The target is cytochrome c from Acidobacteriota, possibly a single domain of it.

Target sequence: MSRARRFPVLAAVVAAVALASCTGEETGPPFREVAGTRLLMASVMEPAADHLWASVGWIITPEGEEKIQPQTDEEWILVRNAAVTLAESGNLLMMDRRKMDDEDWIGWSRDLIDAGDAAMQAADARDVQGEQVYFACAGCHAQYWANDPNQFRQ

Starting minibinder: SKKDFKEMLAQLKMRLDMNPKAFYELGDRFDELEEMLNSPDFDEKEFKKKIRQFNADLKEIESQ

The two are predicted to dock like this:
Amino acid sequence: MSRARRFPVLAAVVAAVALASCTGEETGPPFREVAGTRLLMASVMEPAADHLWASVGWIITPEGEEKIQPQTDEEWILVRNAAVTLAESGNLLMMDRRKMDDEDWIGWSRDLIDAGDAAMQAADARDVQGEQVYFACAGCHAQYWANDPNQFRQ
Amino acid sequence: SKKDFKEMLAQLKMRLDMNPKAFYELGDRFDELEEMLNSPDFDEKEFKKKIRQFNADLKEIESQ
């Protein structure tokens, strides 16, 4: 049992350790998540959705019901900005501390991005629907919120 | 028209689904509104009264 046999063994261990170290991948800067999913929904997504849905559709009051839409280019720009906010929020939902899984959560988040992009194009066309982006909100909530209302982090 | 009422309910449904407290407190009343609209005995005056009250209660919850 020579010392030369110990050198090949040590080299193999070093190589194995180096290979294990090289299996990790860094794909970008570390993100600093400020709010949990529940606070993100309350502080960012809900105000944008409220603006979008308050700008087009029906206003209900004790005195009656009125169908409304933006009347100026500036008002339509604010609707477009709300749509952009919702679209980008889909990316925020996919961050590691917010996502509930790497499967359906990602699918719903991408559906929100697509719906927000479609709403942005509709605002540019002055043709936003009263229920714009609704399916993305409802679908995710049906899967993650309706079955376990306490699962969302603050 | 019934088309207009369906649009109003679609918007209220979205607002309801986006607020967990509202969903729990008002969900059965929303289902009643849908049932009224689809009833052959549809009473427009009663429906308008109920939808206005539903909207007021929803706005109160949303402000919390």

Every structure and every change in binding described here is predicted by computation, and none is measured.

## Positions 51 and 52

What happens when the binder's third helix takes Ile51→Val and Arg52→Asp? The candidate ranks far worse than the starting design, with no reliable pose. Ile51 only grazes the target's Ile60, but Arg52 lies against the target's Thr61 and Pro62 and forms a salt bridge with Glu65. Aspartate would put like charges together there, a plausible cause, though the edits are not tested apart.

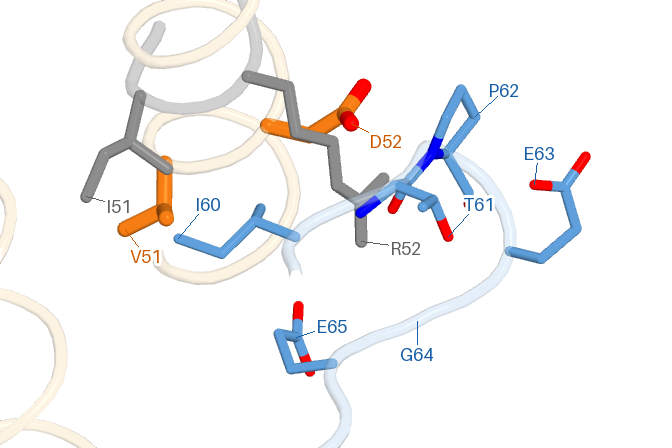
Arg52→Asp and Ile51→Val beside target residues Ile60 to Glu65, with old side chains gray, new ones orange and the target's residues blue. Throughout, dashed lines are the polar contacts of just the one model drawn; some don't hold up in repeat predictions, and the text doesn't count them.

## Position 18

How does Met18→Ile fare in the binder's first helix? It ranks about the same, so the starting design remains the current lead. Methionine rests on the target's Trp53, whereas isoleucine just brushes Cys137, His141 and Trp145. The binder's Gln11 also leaves the target's Gly57. These contacts appear to matter little in this pose.

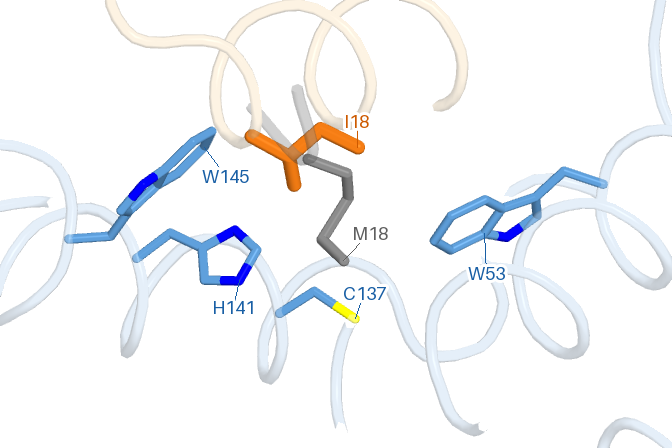
Met18→Ile with the target's Trp53, Cys137, His141 and Trp145.

## Positions 4 and 13

What about Asp4→Gly with Lys13→Leu, both in the first helix? This pair ranks worse, and its placement is uncertain. In the current lead, Asp4 leans on the target's Trp58 while Lys13 scarcely reaches Tyr134. Glycine removes a side chain and tends to loosen helices, which may be the cost.

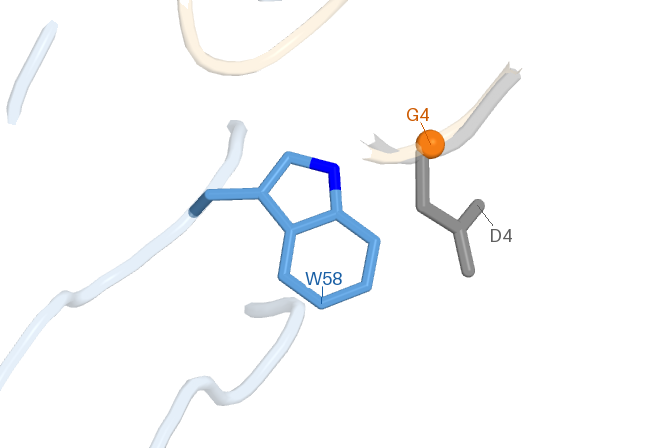
Asp4→Gly near the target's Trp58, with the candidate laid onto the earlier pose.

## Positions 12, 14 and 52

Where do Leu12→His, Met14→His and Arg52→Asn leave the design? Far worse in rank, and without a dependable pose. Leu12 covers the target's Ile60, and Met14 sits against Trp53, Glu131 and Tyr134. Polar histidines may suit these largely nonpolar contacts poorly, and asparagine cannot keep the salt bridge to the target's Glu65. Any of these could contribute.

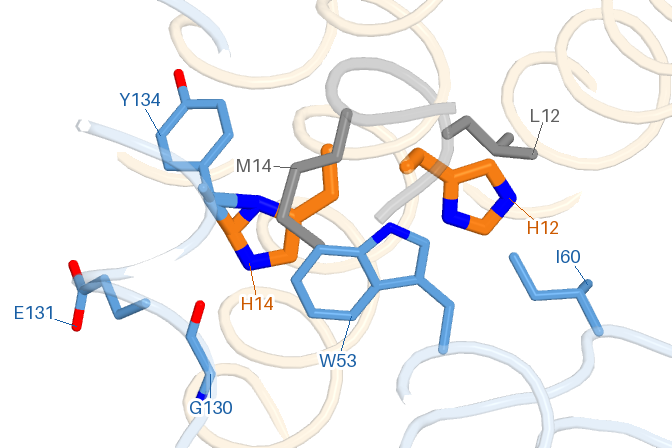
Met14→His and Leu12→His among the target's Trp53, Ile60, Glu131 and Tyr134.

## Positions 12, 14 and 17

And if Leu12→His comes with Met14→Phe and Asp17→Met? The result ranks worse, and the model cannot place it confidently. Besides altering the packing on the target's Ile60 and Trp53, the edits remove Asp17's hydrogen bond to the target's Tyr134. Their separate effects are unknown.

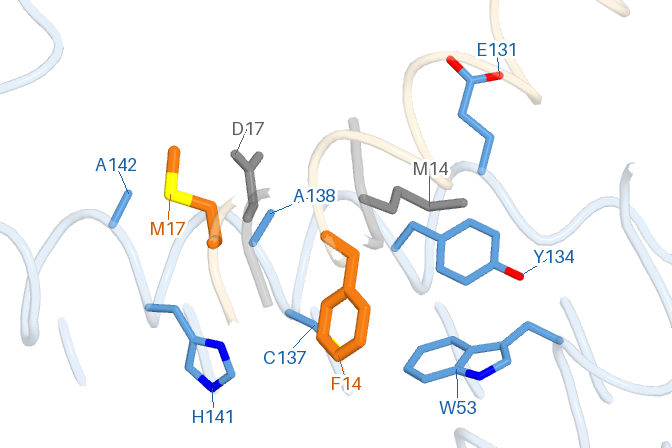
Met14→Phe and Asp17→Met near the target's Trp53, Tyr134, Ala138 and His141.

## Positions 4, 7 and 48

What follows from Asp4→Ser, Glu7→Gln and, in the third helix, Lys48→Arg? The candidate ranks far worse and has no trustworthy pose. In the current lead, Asp4 and Glu7 both engage the target's Trp58, Glu7 forms a salt bridge with Lys67, and Lys48 hardly meets Glu65. Neutral glutamine gives up that bridge, one possible part of the loss.

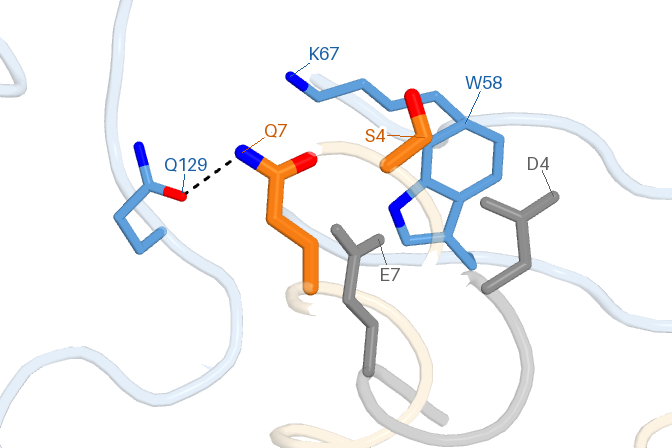
Glu7→Gln and Asp4→Ser with the target's Trp58, Lys67 and Gln129.

## Position 55

What does Asn55→Ser do in the third helix? It ranks better and becomes the current lead. Both side chains pack against the target's Ile60 and hydrogen-bond to its backbone, while elsewhere the binder's Gln11 stops packing on the target's Trp58. The smaller serine may fit more easily, but the contacts do not explain the gain.

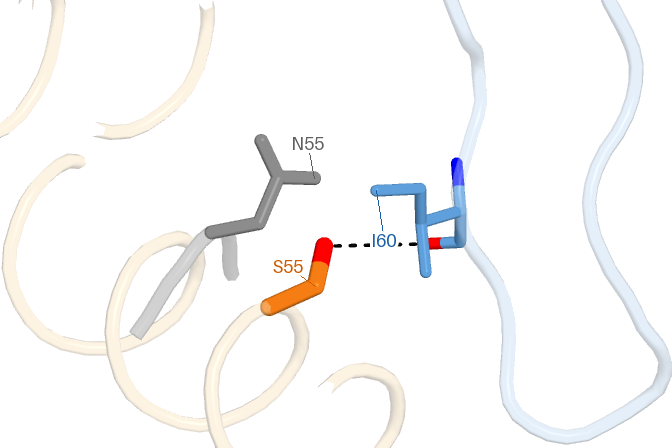
Asn55→Ser beside the target's Ile60.

## Positions 10 and 14

How do Ala10→Gly and Met14→His compare with the current lead? They rank worse. Position 10 skims the target's Glu131 either way. His14 keeps methionine's contacts with the target's Trp53 and Tyr134 but loses Glu131, and the binder's Gln11 regains its packing on Trp58. A polar ring among aromatic residues could be responsible, as could a helix weakened by glycine.

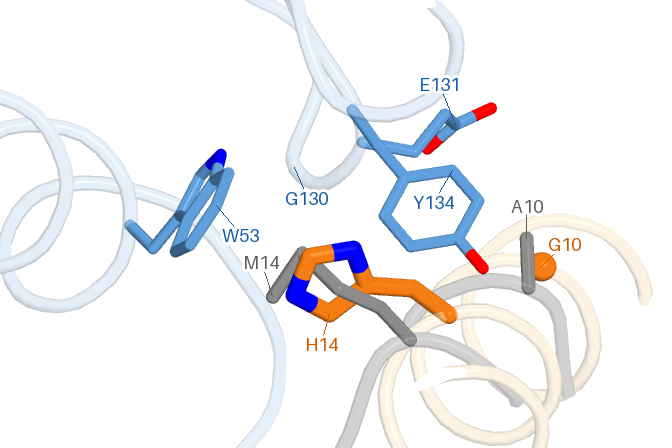
Met14→His and Ala10→Gly near the target's Trp53, Glu131 and Tyr134.

## Position 10

And Ala10→Tyr on its own? This also ranks worse. Where alanine hardly reaches the target's Glu131, tyrosine presses on both Glu131 and Tyr134, and the binder's Gln11 again packs on Trp58. Added contact does not explain a lower rank, though the large ring may crowd this spot.

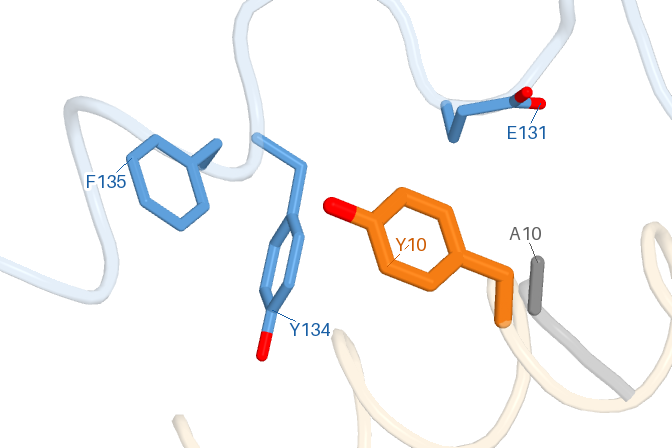
Ala10→Tyr with the target's Glu131, Tyr134 and Phe135.

## Positions 7, 14 and 17

What comes of Glu7→Tyr, Met14→Leu and Asp17→Val along the first helix? The candidate ranks better, and all three edits enter the current lead.

The pose shifts. Position 7 trades its hydrogen bond to the target's Trp58 and salt bridge with Lys67 for a hydrogen bond to the Val56 backbone. Its ring nestles among the target's Gly57, Trp58, the stretch from Val128 to Glu131, and Tyr134. Leu14 keeps the target's Trp53 and Tyr134, exchanging Glu131 for Cys137 and Ala138. Position 17 leaves Tyr134 to rest on the target's His141 and Ala142.

The binder's Lys6 and Ala10 now reach the target's Phe135, and Ala10 also meets Tyr134. Meanwhile, the binder's Gln11 loses its contact with Gly57, and Ser55 its hydrogen bond. Broader nonpolar packing probably outweighs the lost polar links, but the credit belongs to the group.

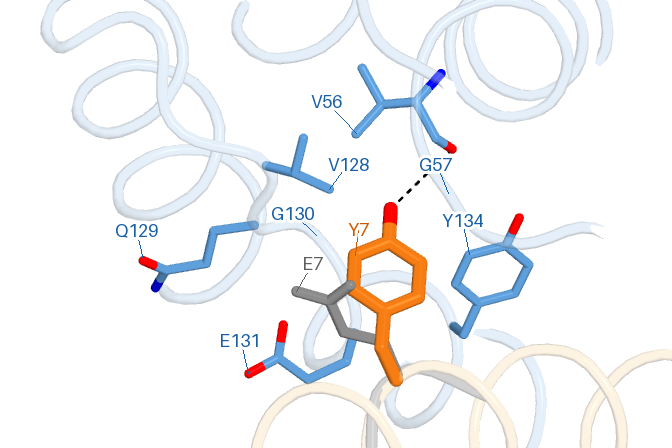
Glu7→Tyr among the target's Val56, Gly57, Val128 to Glu131 and Tyr134, with the old binder laid onto the new pose.

## Positions 7 and 8

What is the effect of Tyr7→Gln with Met8→Ile? The design ranks far worse. Gln7 hydrogen-bonds to the target's Trp58 and Glu131 but packs only against Glu131, while Ile8 keeps methionine's partners, Trp58, Ile60 and Glu65. Elsewhere the binder's Val17, Phe23 and Ile51 gain contacts, and Met18 loses the target's Trp145. The missing tyrosine ring is the likelier cause, although the edit is not isolated.

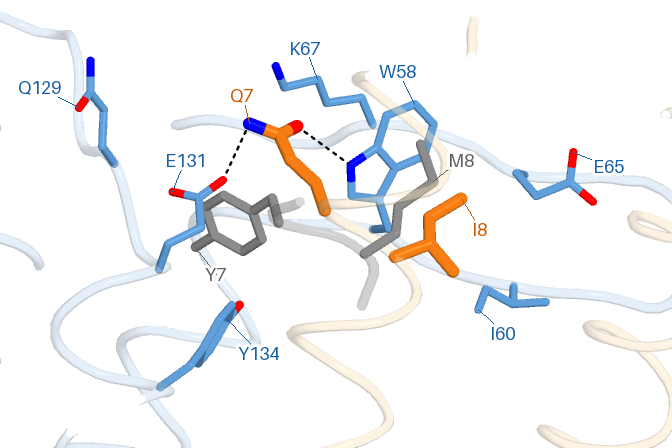
Tyr7→Gln and Met8→Ile near the target's Trp58, Ile60, Glu65, Glu131 and Tyr134.

## Position 18 again

How does Met18→Leu compare? Its rank is essentially unchanged, and the current lead keeps methionine. In the shifted pose, either residue lies against the target's His141 and Trp145, which suggests that these rings accept nonpolar partners of similar size.

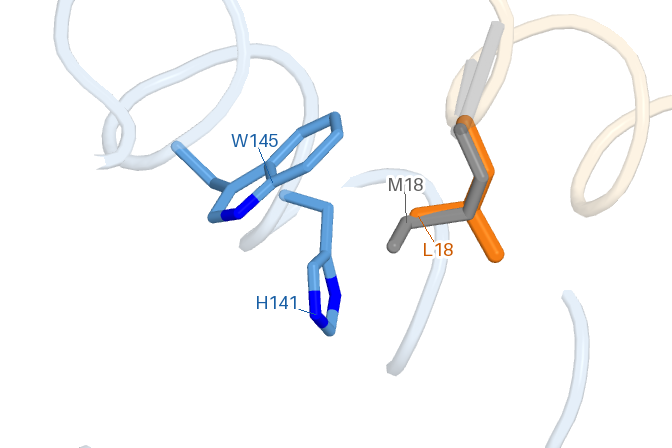
Met18→Leu beside the target's His141 and Trp145.

## Positions 7 and 51

What if Tyr7→His is paired with Ile51→Trp? The pair ranks far worse, leaving the pose in doubt. Histidine is smaller and more polar than tyrosine and may not fill its place between the target's Trp58 and Tyr134. Tryptophan, in turn, may be too bulky where Ile51 meets the target's Ile60.

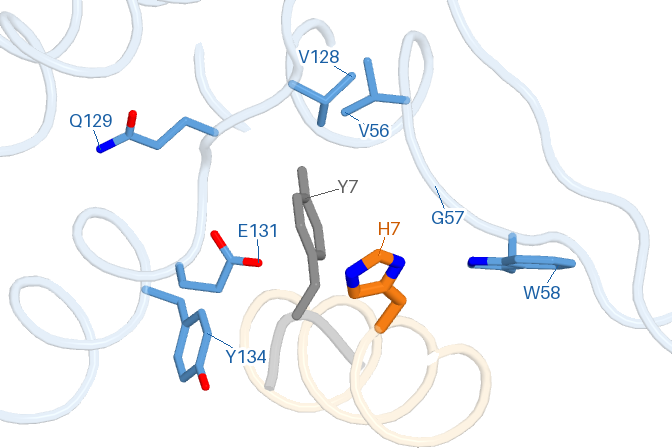
Tyr7→His with the target's Val56, Trp58, Val128, Glu131 and Tyr134.

## Positions 8, 48 and 52

How does the binder respond to Met8→Asp, Lys48→Pro and Arg52→Lys? It ranks far worse, and no convincing pose emerges. Aspartate brings negative charge to where Met8 touches the target's Trp58, Ile60 and acidic Glu65. Lys48 makes little contact, but proline can break its helix. Lysine keeps the charge of Arg52, which here rests on the target's Pro62, so that edit looks the mildest.

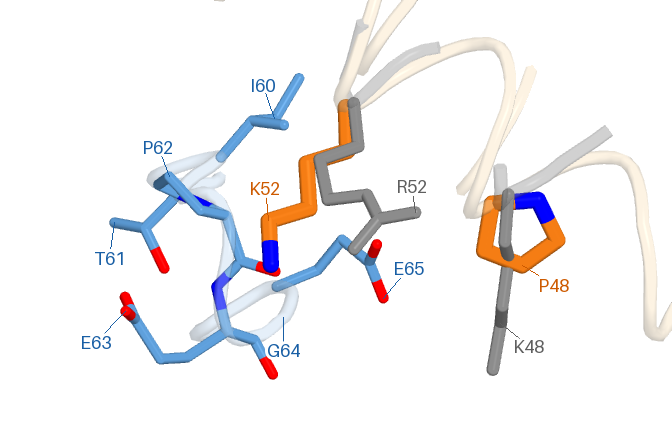
Arg52→Lys and Lys48→Pro near the target's Ile60 to Glu65, with the candidate laid onto the earlier pose.

## Positions 7 and 8 again

What do Tyr7→Lys and Met8→Arg bring? A far worse rank, with no reliable placement. In the current lead, these residues both pack on the target's Trp58, and Met8 also covers Ile60. Charged side chains are probably costly to bury there, even with the target's Glu65 and Glu131 nearby.

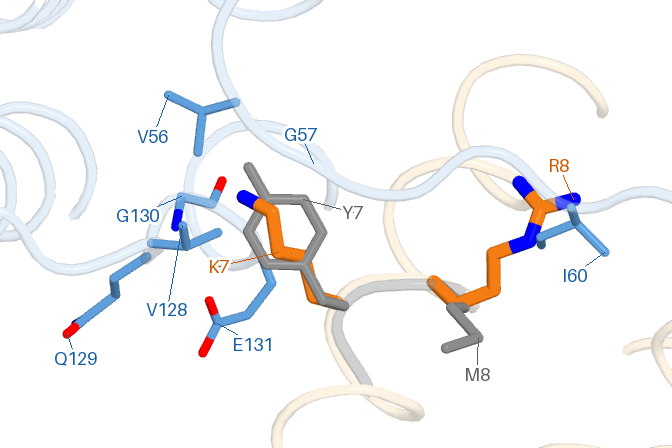
Tyr7→Lys and Met8→Arg near the target's Val56, Ile60 and Val128 to Glu131, with the candidate laid onto the earlier pose.

## Positions 14, 17 and 48

Where does the combination of Leu14→Lys, Val17→Leu and Lys48→Ala land? It ranks far worse, with an unresolved pose. Leu14 sits among the target's Trp53, Tyr134, Cys137 and Ala138, a nonpolar setting likely to disfavor lysine. The other edits enlarge the side chain facing the target's His141 and Ala142 and trim one near Glu65, and they may contribute too.

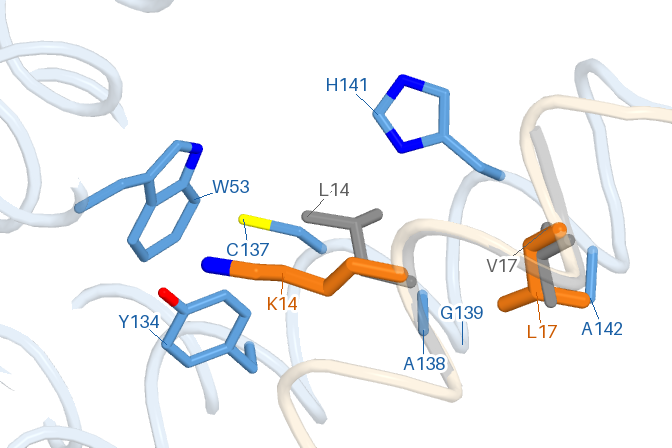
Leu14→Lys and Val17→Leu near the target's Trp53, Tyr134, Ala138 and His141, with the candidate laid onto the earlier pose.

## Positions 13 and 48

What changes with Lys13→Met and Lys48→Leu? The candidate ranks better and takes over as the current lead. Both lysines make only glancing contact, whereas Met13 settles on the target's Phe135 and Ala138, and Leu48 on Glu65. The binder's Val17 gains the target's Ala138 and Arg52 gains Glu65, while Leu12 leaves Ile60. Closer packing at the edges plausibly helps, though neither edit is tested alone.

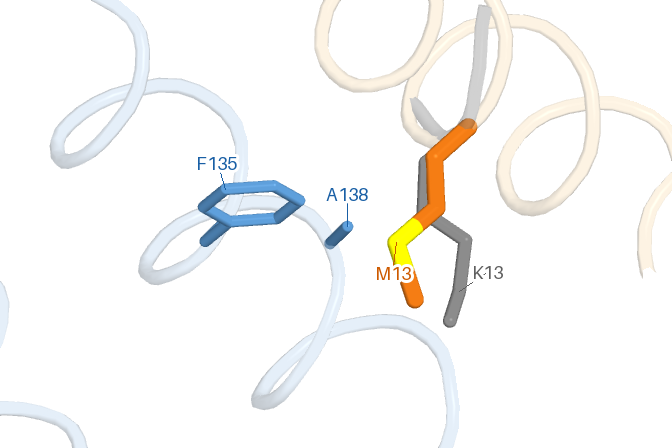
Lys13→Met beside the target's Phe135 and Ala138.

## The design and its target

This last candidate is the best overall and ranks far better than the start, with a confidently predicted interface. It carries Glu7→Tyr, Lys13→Met, Met14→Leu, Asp17→Val, Lys48→Leu and Asn55→Ser.

Final sequence: SKKDFKYMLAQLMLRLVMNPKAFYELGDRFDELEEMLNSPDFDEKEFLKKIRQFSADLKEIESQ

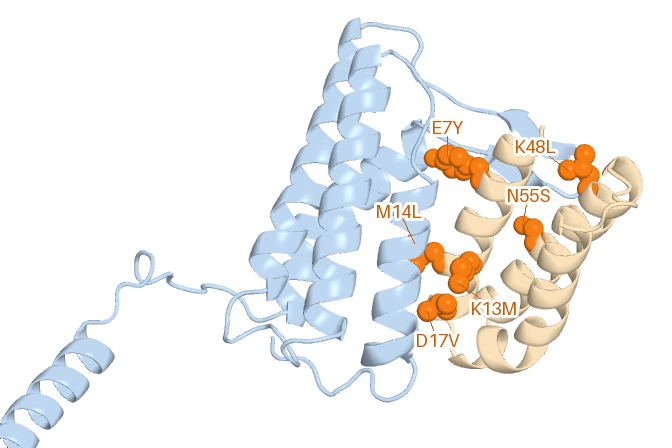
The whole final complex, with the target pale blue, the binder pale orange and side chains that differ from the start as orange spheres.

What does this target want from a binder? The predictions favor a first helix with a mostly nonpolar face. Tyrosine at binder position 7 fits between the target's Trp58 and its Gln129 to Tyr134 region, while Met8 covers Trp58 and Ile60, and Gln11 hydrogen-bonds to the Trp58 backbone. Further along, the binder's Met13, Leu14 and Val17 cover the target's Trp53 and the helical surface from Tyr134 to Ala142. Position 10 does better with alanine than tyrosine, at least before the pose shifts, and position 18 accepts methionine or leucine.

On the third helix, the predictions favor Leu48 and Arg52 against the target's Glu65, with arginine supplying a salt bridge, and Ile51 and a small Ser55 against Ile60. They disfavor candidates that replace Tyr7 or Arg52, put charge at position 8, put histidine or lysine at position 14, or add glycine or proline to the helices. Those warnings all come from combined edits, so each is an inference about which change matters.